The target was the rhodanese domain of tyrosine-protein phosphatase 3 from Saccharomyces cerevisiae.

Target sequence: PDEKVLLLDVRPFTEHAKSIITNSIHVCLPSTLLRRKNFTFSKLLDNLTPSEQSVLKSKLAIDNLRIIIYDSTANQTESSVSLPCYGIASKLIEFDTNVKKTVSILMCGFPQFKILFPDHIN

Starting minibinder: MKKLIKKLKRIEKKIEKILKLLRKLSKKPIKVQFLAAAEIGGSPDKPPAVLILPFEEMMKLPESKRIEFLKLGQEYAKTMAEIYQ

Predicted starting complex, target first:
């Protein structure tokens, strides 16, 4: 069935390839691009494969979409949000869509989620 | 079980204090949100939801309160998982 959740894994590809939360879509940028304010989410989309781009664009058209972003660390750093999470979330908030969406961070991070809910790890 | 429910209620009270601060800072009604495992494509219905907070609202909190909120969210999820076990 249609779900109103888009789960984004912002970890490096090597971590993504090892295991993911079920139905995650991988979105990863080098730190130099993450820090560039003029490198928009639209430009990120343009760099995906056609298949990935199609899936992500169709999900982003869903009204009241809940976008949830996770990284490899529990968010217990000095900034409380990792650079990849912060960078992708910031770009998504500015990404103009015709529909309402929210962007949230999975506060427990991947390692804690995997421990607590192993049935939802692939 | 009685101990775990008591612990959960204490965590909820601490979370509510941070939410009251956030409501004052944002001047909006703010609700805690939970993400159920089923909403992310899993099939088992047993696991409890994990706590989430929208990014824009989270960034309105002072850094120390964001860190405290994250730790409470992790504790909440752990406690819920123990209750379901």
């Amino acid at each position: 069935p249609d779900e109103k959740v888009l789960l984004l894994d912002v970890r490096p590809f090597t971590e993504h390839a090892k295991s993911i939360i079920t139905n995650s879509i991988h979105v990863c940028l080098p730190s130099t691009l993450l820090r560039r304010k003029n490198f928009t989410f639209s430009k990120l989309l343009d760099n995906l494969t056609p298949s990935e781009q199609s899936v992500l664009k169709s999900k982003l058209a869903i009204d009241n979409l809940r976008i949830i972003i996770y990284d490899s660390t529990a968010n217990q750093t000095e900034s409380s949000v990792s650079l990849p999470c912060y960078g992708i979330a910031s770009k998504l908030i500015e990404f103009d869509t015709n529909v309402k969406k929210t962007v949230s961070i999975l506060m427990c991070g991947f390692p804690q989620f995997k421990i607590l809910f192993p049935d939802h790890i692939n | 079980m009685k101990k775990l429910i008591k612990k959960l209620k204490r965590i909820e009270k601490k979370i509510e204090k941070i939410l009251k601060l956030l409501r004052k800072l944002s001047k909006k009604p703010i609700k805690v949100q939970f993400l159920a495992a089923a909403e992310i494509g899993g099939s088992p219905d047993k696991p409890p939801a994990v706590l989430i907070l929208p990014f824009e609202e989270m960034m309105k909190l002072p850094e120390s309160k964001r860190i405290e909120f994250l730790k409470l969210g992790q504790e909440y999820a752990k406690t819920m998982a123990e209750i379901y076990q």

All structures and effects described here were predicted by computation and judged at the binding interface, not measured.

The first mutant, L35W/P48L, replaced binder Leu35, which lay against target Ile68, and binder Pro48, a loop residue resting on target Phe117. It ranked lower than the start, which remained the working design. No reliable complex was predicted; tryptophan may have been too bulky, or the loop may have needed proline's rigidity.

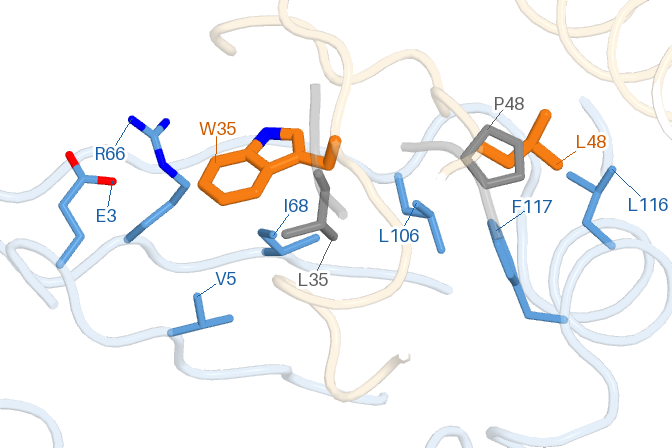
L35W/P48L near target Ile68 and Phe117, with old side chains gray, new ones orange and target residues blue. The close-ups each come from a single predicted structure, whose polar contacts are dashed; the discussion ignores those that don't recur across predictions.

In E39P/F55I, binder Glu39 had formed a salt bridge with target Arg66, while binder Phe55 had nestled among target Tyr86, Ala89, Ile93 and Ile105. Predicted affinity fell. The binder's placement became uncertain, perhaps because isoleucine could not fill that hydrophobic pocket as a flat ring did.

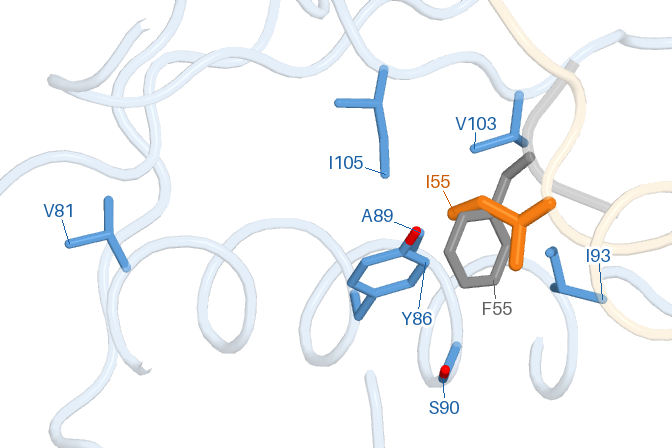
F55I among target Tyr86, Ala89, Ile93 and Ile105.

P47F/I52Q altered a loop proline that grazed target Phe117 and a strand isoleucine that covered target Ile68 and Ser104. The calculation disfavored it and gave no dependable arrangement. Burying a polar amide against target Ile68 was a plausible cost.

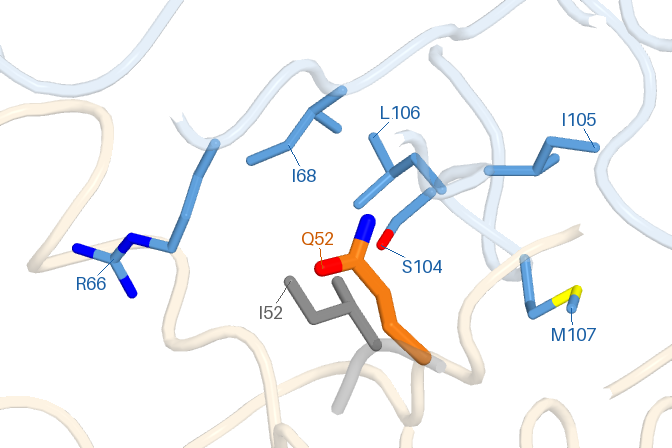
I52Q beside target Ile68 and Ser104.

P48N/A81Q exchanged the proline on target Phe117 and a helix alanine just within reach of target Leu116. The predicted effect was negative. New contacts could not be assigned, but both changes brought polar groups toward a greasy surface.

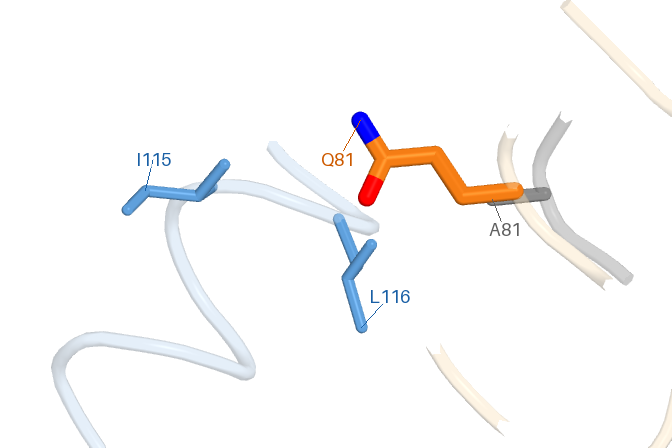
A81Q, overlaid on the working design's pose, near target Ile115 and Leu116.

Two strand leucines changed in L35E/L51N, one seated on target Ile68 and the other brushing target Met107. Predicted binding was reduced, with no clear docking position. Glutamate is costly to bury and asparagine suits strands poorly, so either could have contributed.

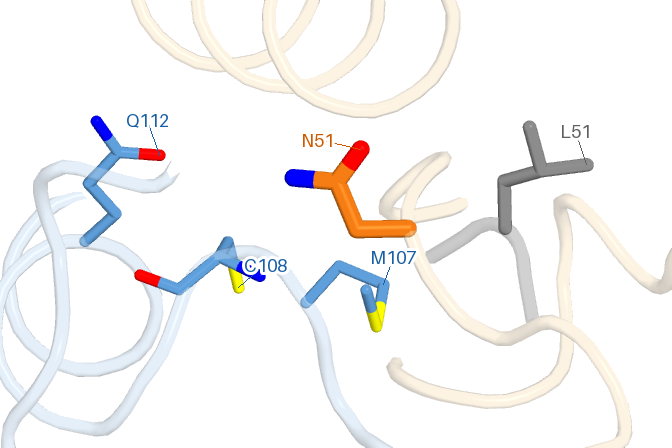
L51N near target Met107 and Cys108.

E39D/L51E shortened the binder's salt-bridge partner for target Arg66 and put a charge in place of the leucine near target Met107. This mutant ranked lower. Its complex was too uncertain to interpret, though a carboxylate beside methionine seemed a poor match.

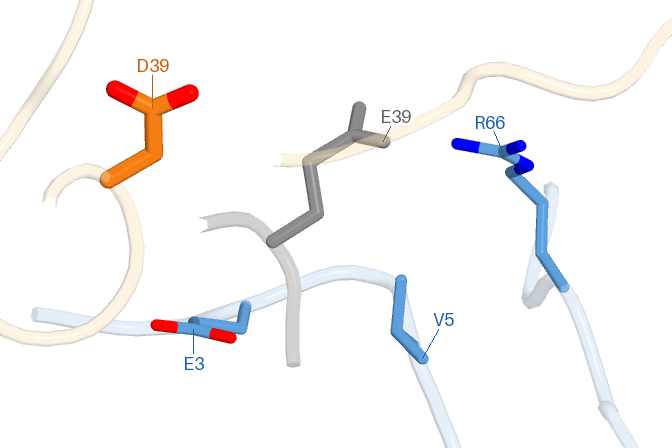
E39D, superimposed on the working design's pose, near target Glu3, Val5 and Arg66.

E39I/E63K replaced two binder glutamates, one paired with target Arg66 and one skimming target Ser79. Predicted affinity dropped. No trustworthy structure emerged, leaving the cause unexplained.

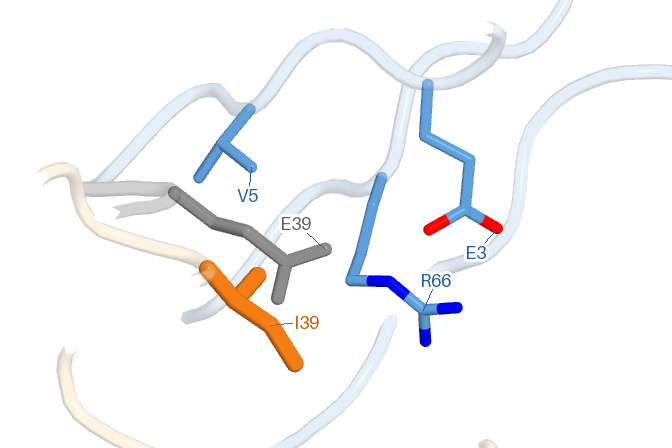
E39I beside target Glu3, Val5 and Arg66.

I40K/E56K put lysines where the binder had touched target Phe113 and Ile93, respectively. Predicted binding was essentially unchanged, and the start remained the working design. Neither lysine held a steady contact, and binder Glu39 lost its salt bridge. New contacts from binder Leu53, Met80 and Gln85 to target Met107, Leu116 and Ile115 may have compensated.

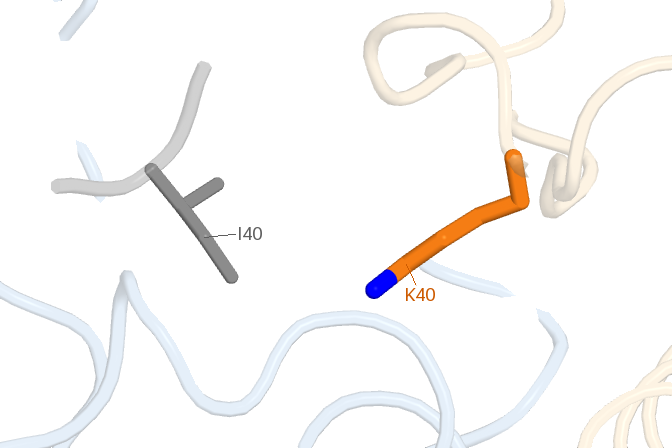
I40K, with the old binder laid onto the new pose and no target residue close enough to draw.

P44V/F55R changed a loop proline with no lasting target contact and the phenylalanine in the pocket by target Tyr86. The pair was disfavored, and the binder could not be placed reliably. Arginine's charge probably suited those hydrophobic walls poorly.

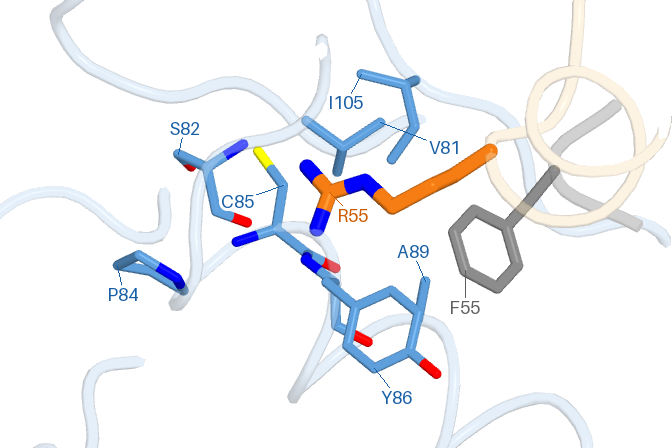
F55R, overlaid on the working design's pose, near target Tyr86, Ala89 and Ile105.

A38P/A77W replaced a loop alanine lacking a steady target partner and a helix alanine that lightly touched target Leu116. The predicted effect was negative, with no convincing complex. Proline may have distorted the loop, or tryptophan may have crowded the interface.

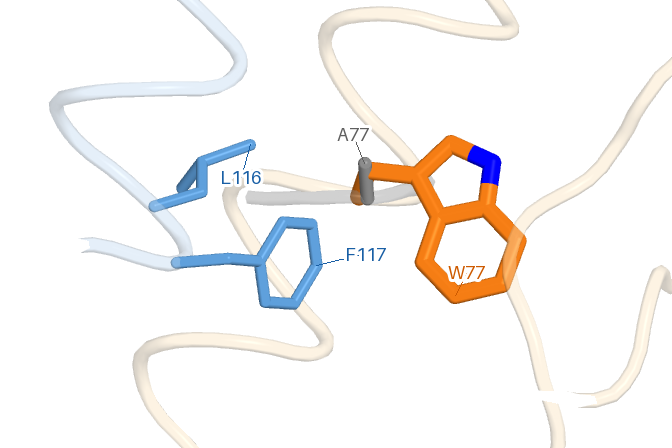
A77W, set on the working design's pose, beside target Leu116 and Phe117.

G41Y/F55W enlarged both a glycine that grazed target Asn23 and the phenylalanine between target Tyr86 and Ile105. The mutant ranked lower. Its geometry was unresolved, but the pocket may have been too small for an indole, or the loop may have needed glycine's flexibility.

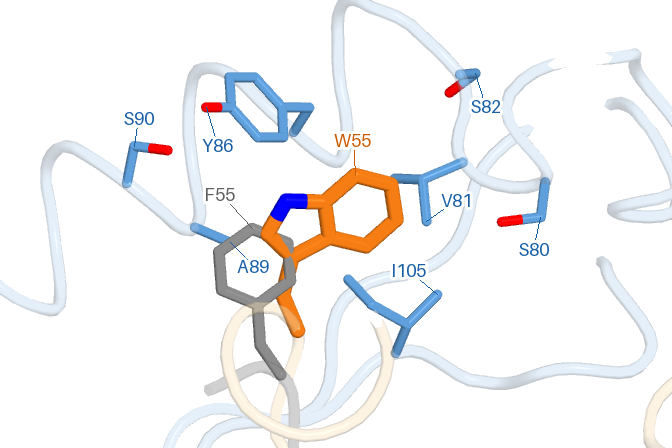
F55W, superimposed on the working design's pose, near target Tyr86, Ala89 and Ile105.

L35I/P54F swapped the leucine on target Ile68 and a strand proline at the fringe of target Val103 and Ser104. Predicted binding was reduced. Without a dependable model, the altered branching could not be separated from the added ring as a cause.

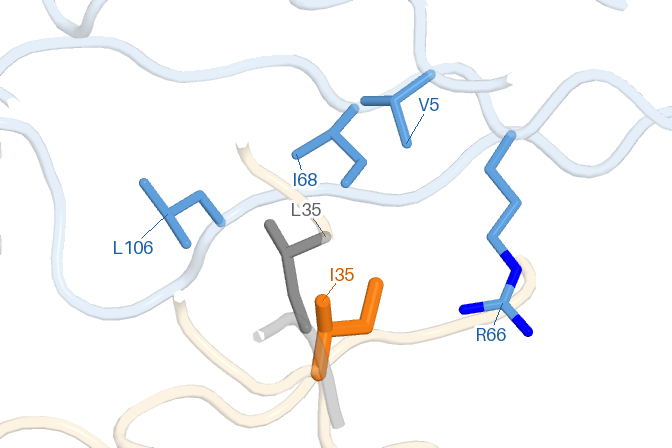
L35I near target Ile68 and Leu106.

In V32L/L53V, binder Val32 had made no steady contact, and binder Leu53 had only brushed target Ser104 and Ile105. Predicted affinity rose sharply, and this became the working design. Binder Leu32 still had no steady partner, but Val53 formed a backbone hydrogen bond with target Ile105 and leaned on target Met107. Elsewhere, binder Glu39 gained a backbone hydrogen bond to target Asp2, despite their like charges, and binder Phe55 lost touch with target Ile93. Valine's branched side chain favors extended backbones and probably helped the two proteins' strands pair, although neither change was tested alone.

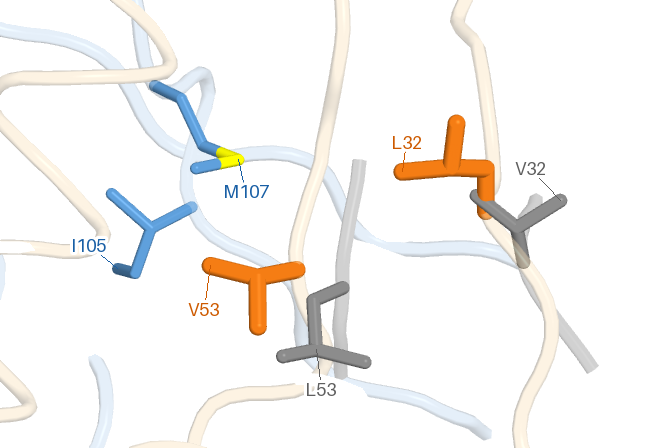
V32L/L53V, shown with target Ile105 and Met107.

On this background, V50I/Q74I changed a strand valine surrounded by target Leu106, Cys108, Phe113 and Phe117, and a helix glutamine lying on target Cys108. It ranked far lower. Binder Ile50 kept those neighbors except Cys108, Ile74 touched target Cys108 and Gln112, and binder Glu39 lost its hold on target Asp2 and Val5. An extra carbon in a snug site may have shifted the binder, or position 74 may have needed a polar group.

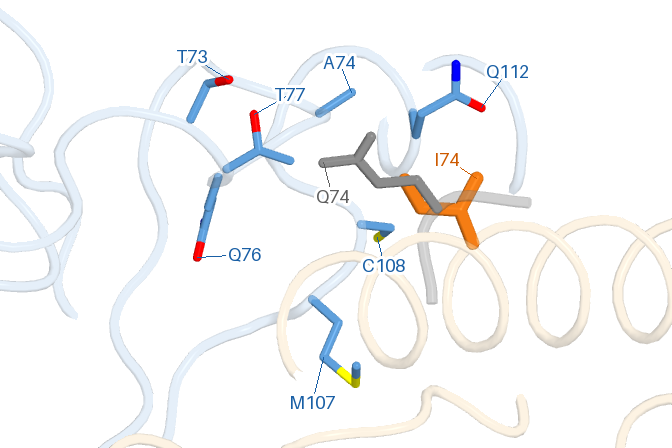
Q74I near target Thr73, Cys108 and Gln112.

L35Y/V50L enlarged the leucine on target Ile68 and the valine facing target Leu106 and Phe117. The calculation strongly disfavored it and settled on no clear complex. Added bulk on either strand could have prevented a close approach.

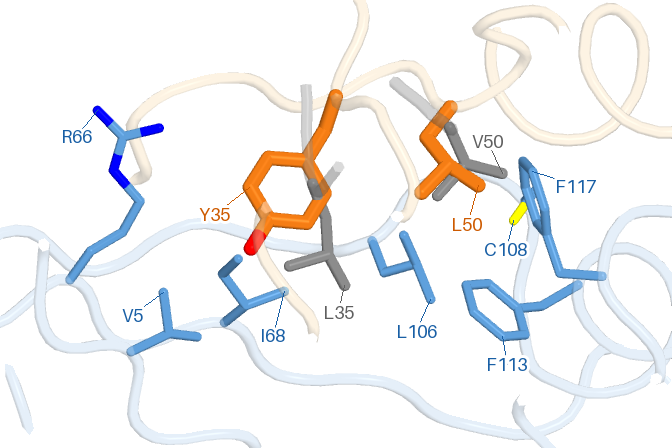
L35Y/V50L with target Ile68, Leu106, Phe113 and Phe117.

L35M/I52Y altered two binder residues that shared target Ile68, the second also touching target Ser104 and Leu106. Predicted affinity fell steeply. The new contacts were uncertain, but tyrosine may have been too large to lie between the strands and the target.

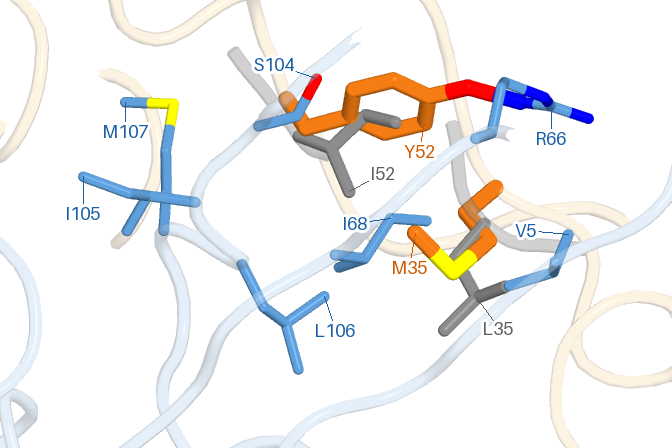
L35M/I52Y beside target Ile68, Ser104 and Leu106.

E39M/L70K replaced the glutamate that contacted target Asp2, Val5 and Arg66, and a helix leucine resting on target Met107. Predicted binding was improved, and both changes joined the working design. Binder Lys70 kept the Met107 contact and added a salt bridge to target Asp71, while binder Met39 only grazed target Glu3. Binder Pro48, Phe55 and Met58 gained contacts with target Leu116, Ile93 and Met107, respectively, and binder Phe34 lost its backbone hydrogen bond to target Arg66. Lysine likely suited the site because its hydrocarbon stem could cover methionine while its tip reached the acid. Removing a negative charge near target Asp2 may also have helped.

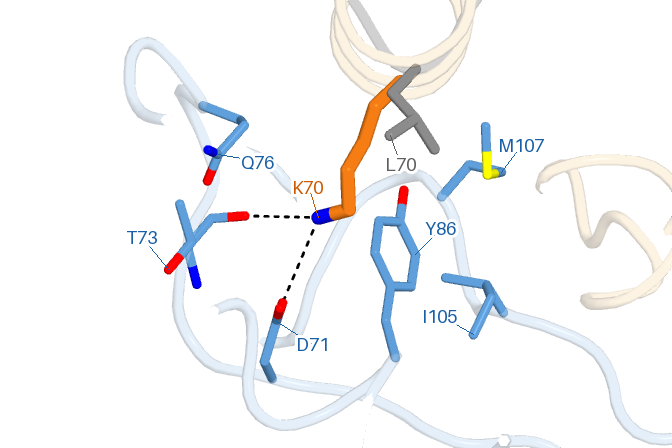
L70K near target Asp71 and Met107.

V53L/F55Y restored leucine at the strand position paired with target Ile105, and added a hydroxyl to the ring enclosed by target Tyr86, Ala89, Ser90, Ile93, Val103 and Ile105. The predicted effect was strongly negative, with no reliable placement. Leucine may have loosened the strand pairing, and the pocket may have offered the hydroxyl neither room nor a partner.

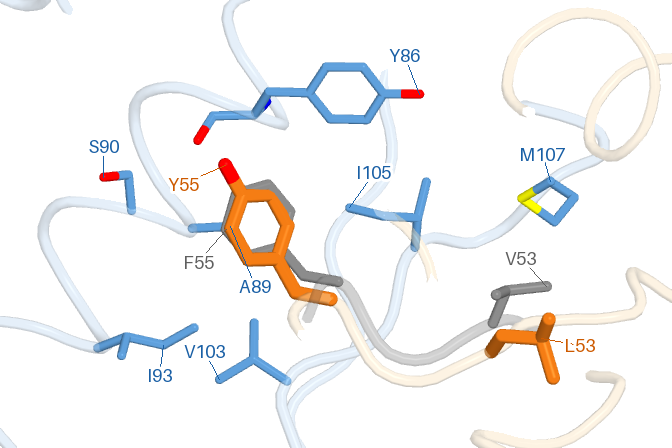
V53L/F55Y, overlaid on the working design's pose, with target Tyr86, Ile93, Ile105 and Met107.

In Q74M/M80E, binder Gln74 had hydrogen-bonded to the backbone of target Thr73 and touched target Ala74 and Cys108, while binder Met80 had covered target Leu116. The mutant ranked much lower. Met74 only skimmed target Thr73, Met107 and Cys108, and Glu80 scarcely reached Leu116. The likely costs were a hydrogen bond that methionine could not supply and a hydrophobic contact that glutamate could not maintain.

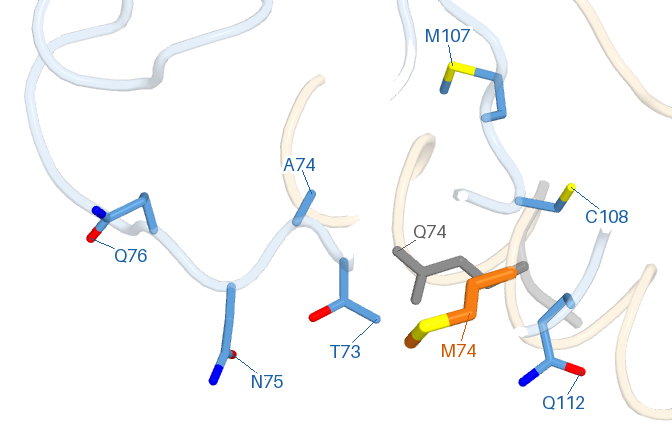
Q74M near target Thr73, Ala74 and Cys108.

The best design overall carried V32L/E39M/L53V/L70K and ranked far higher than the start, with a confidently predicted interface.

Final sequence: MKKLIKKLKRIEKKIEKILKLLRKLSKKPIKLQFLAAAMIGGSPDKPPAVLIVPFEEMMKLPESKRIEFKKLGQEYAKTMAEIYQ

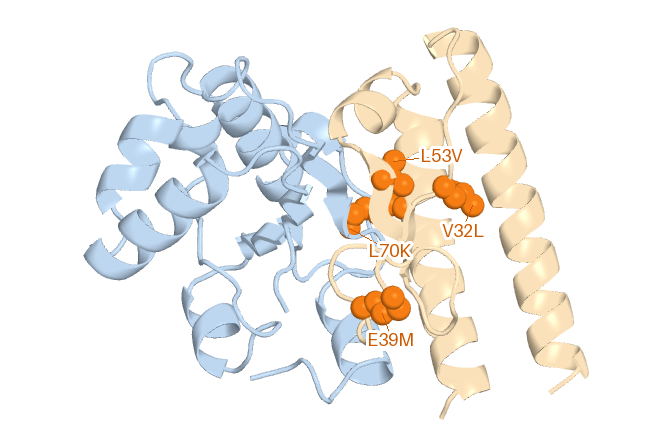
The final complex, with the target pale blue, the binder pale orange and side chains that differ from the start as orange spheres.

The predictions favored a binder strand that paired its backbone with target Ile105 and Met107, through binder Val53 and Leu51. Around it they favored closely fitting aliphatic side chains: binder Leu35 and Ile52 on target Ile68, binder Val50 among target Leu106, Phe113 and Phe117, and binder Pro48 and Met80 on target Leu116. The pocket by target Tyr86 appeared best served by phenylalanine at binder position 55. Polar residues fitted where they had partners, with binder Lys70 reaching target Asp71, binder Gln74 the backbone of target Thr73, and binder Arg66 target Ser80. The salt bridge from binder position 39 was dispensable.

Because changes came in pairs, the preference at any single position remained an inference. Within that limit, the predictions argued against extra bulk at binder positions 35, 50 and 52, polar or charged groups on the hydrophobic contacts, nonpolar replacements for Gln74, and every tested substitute for Phe55.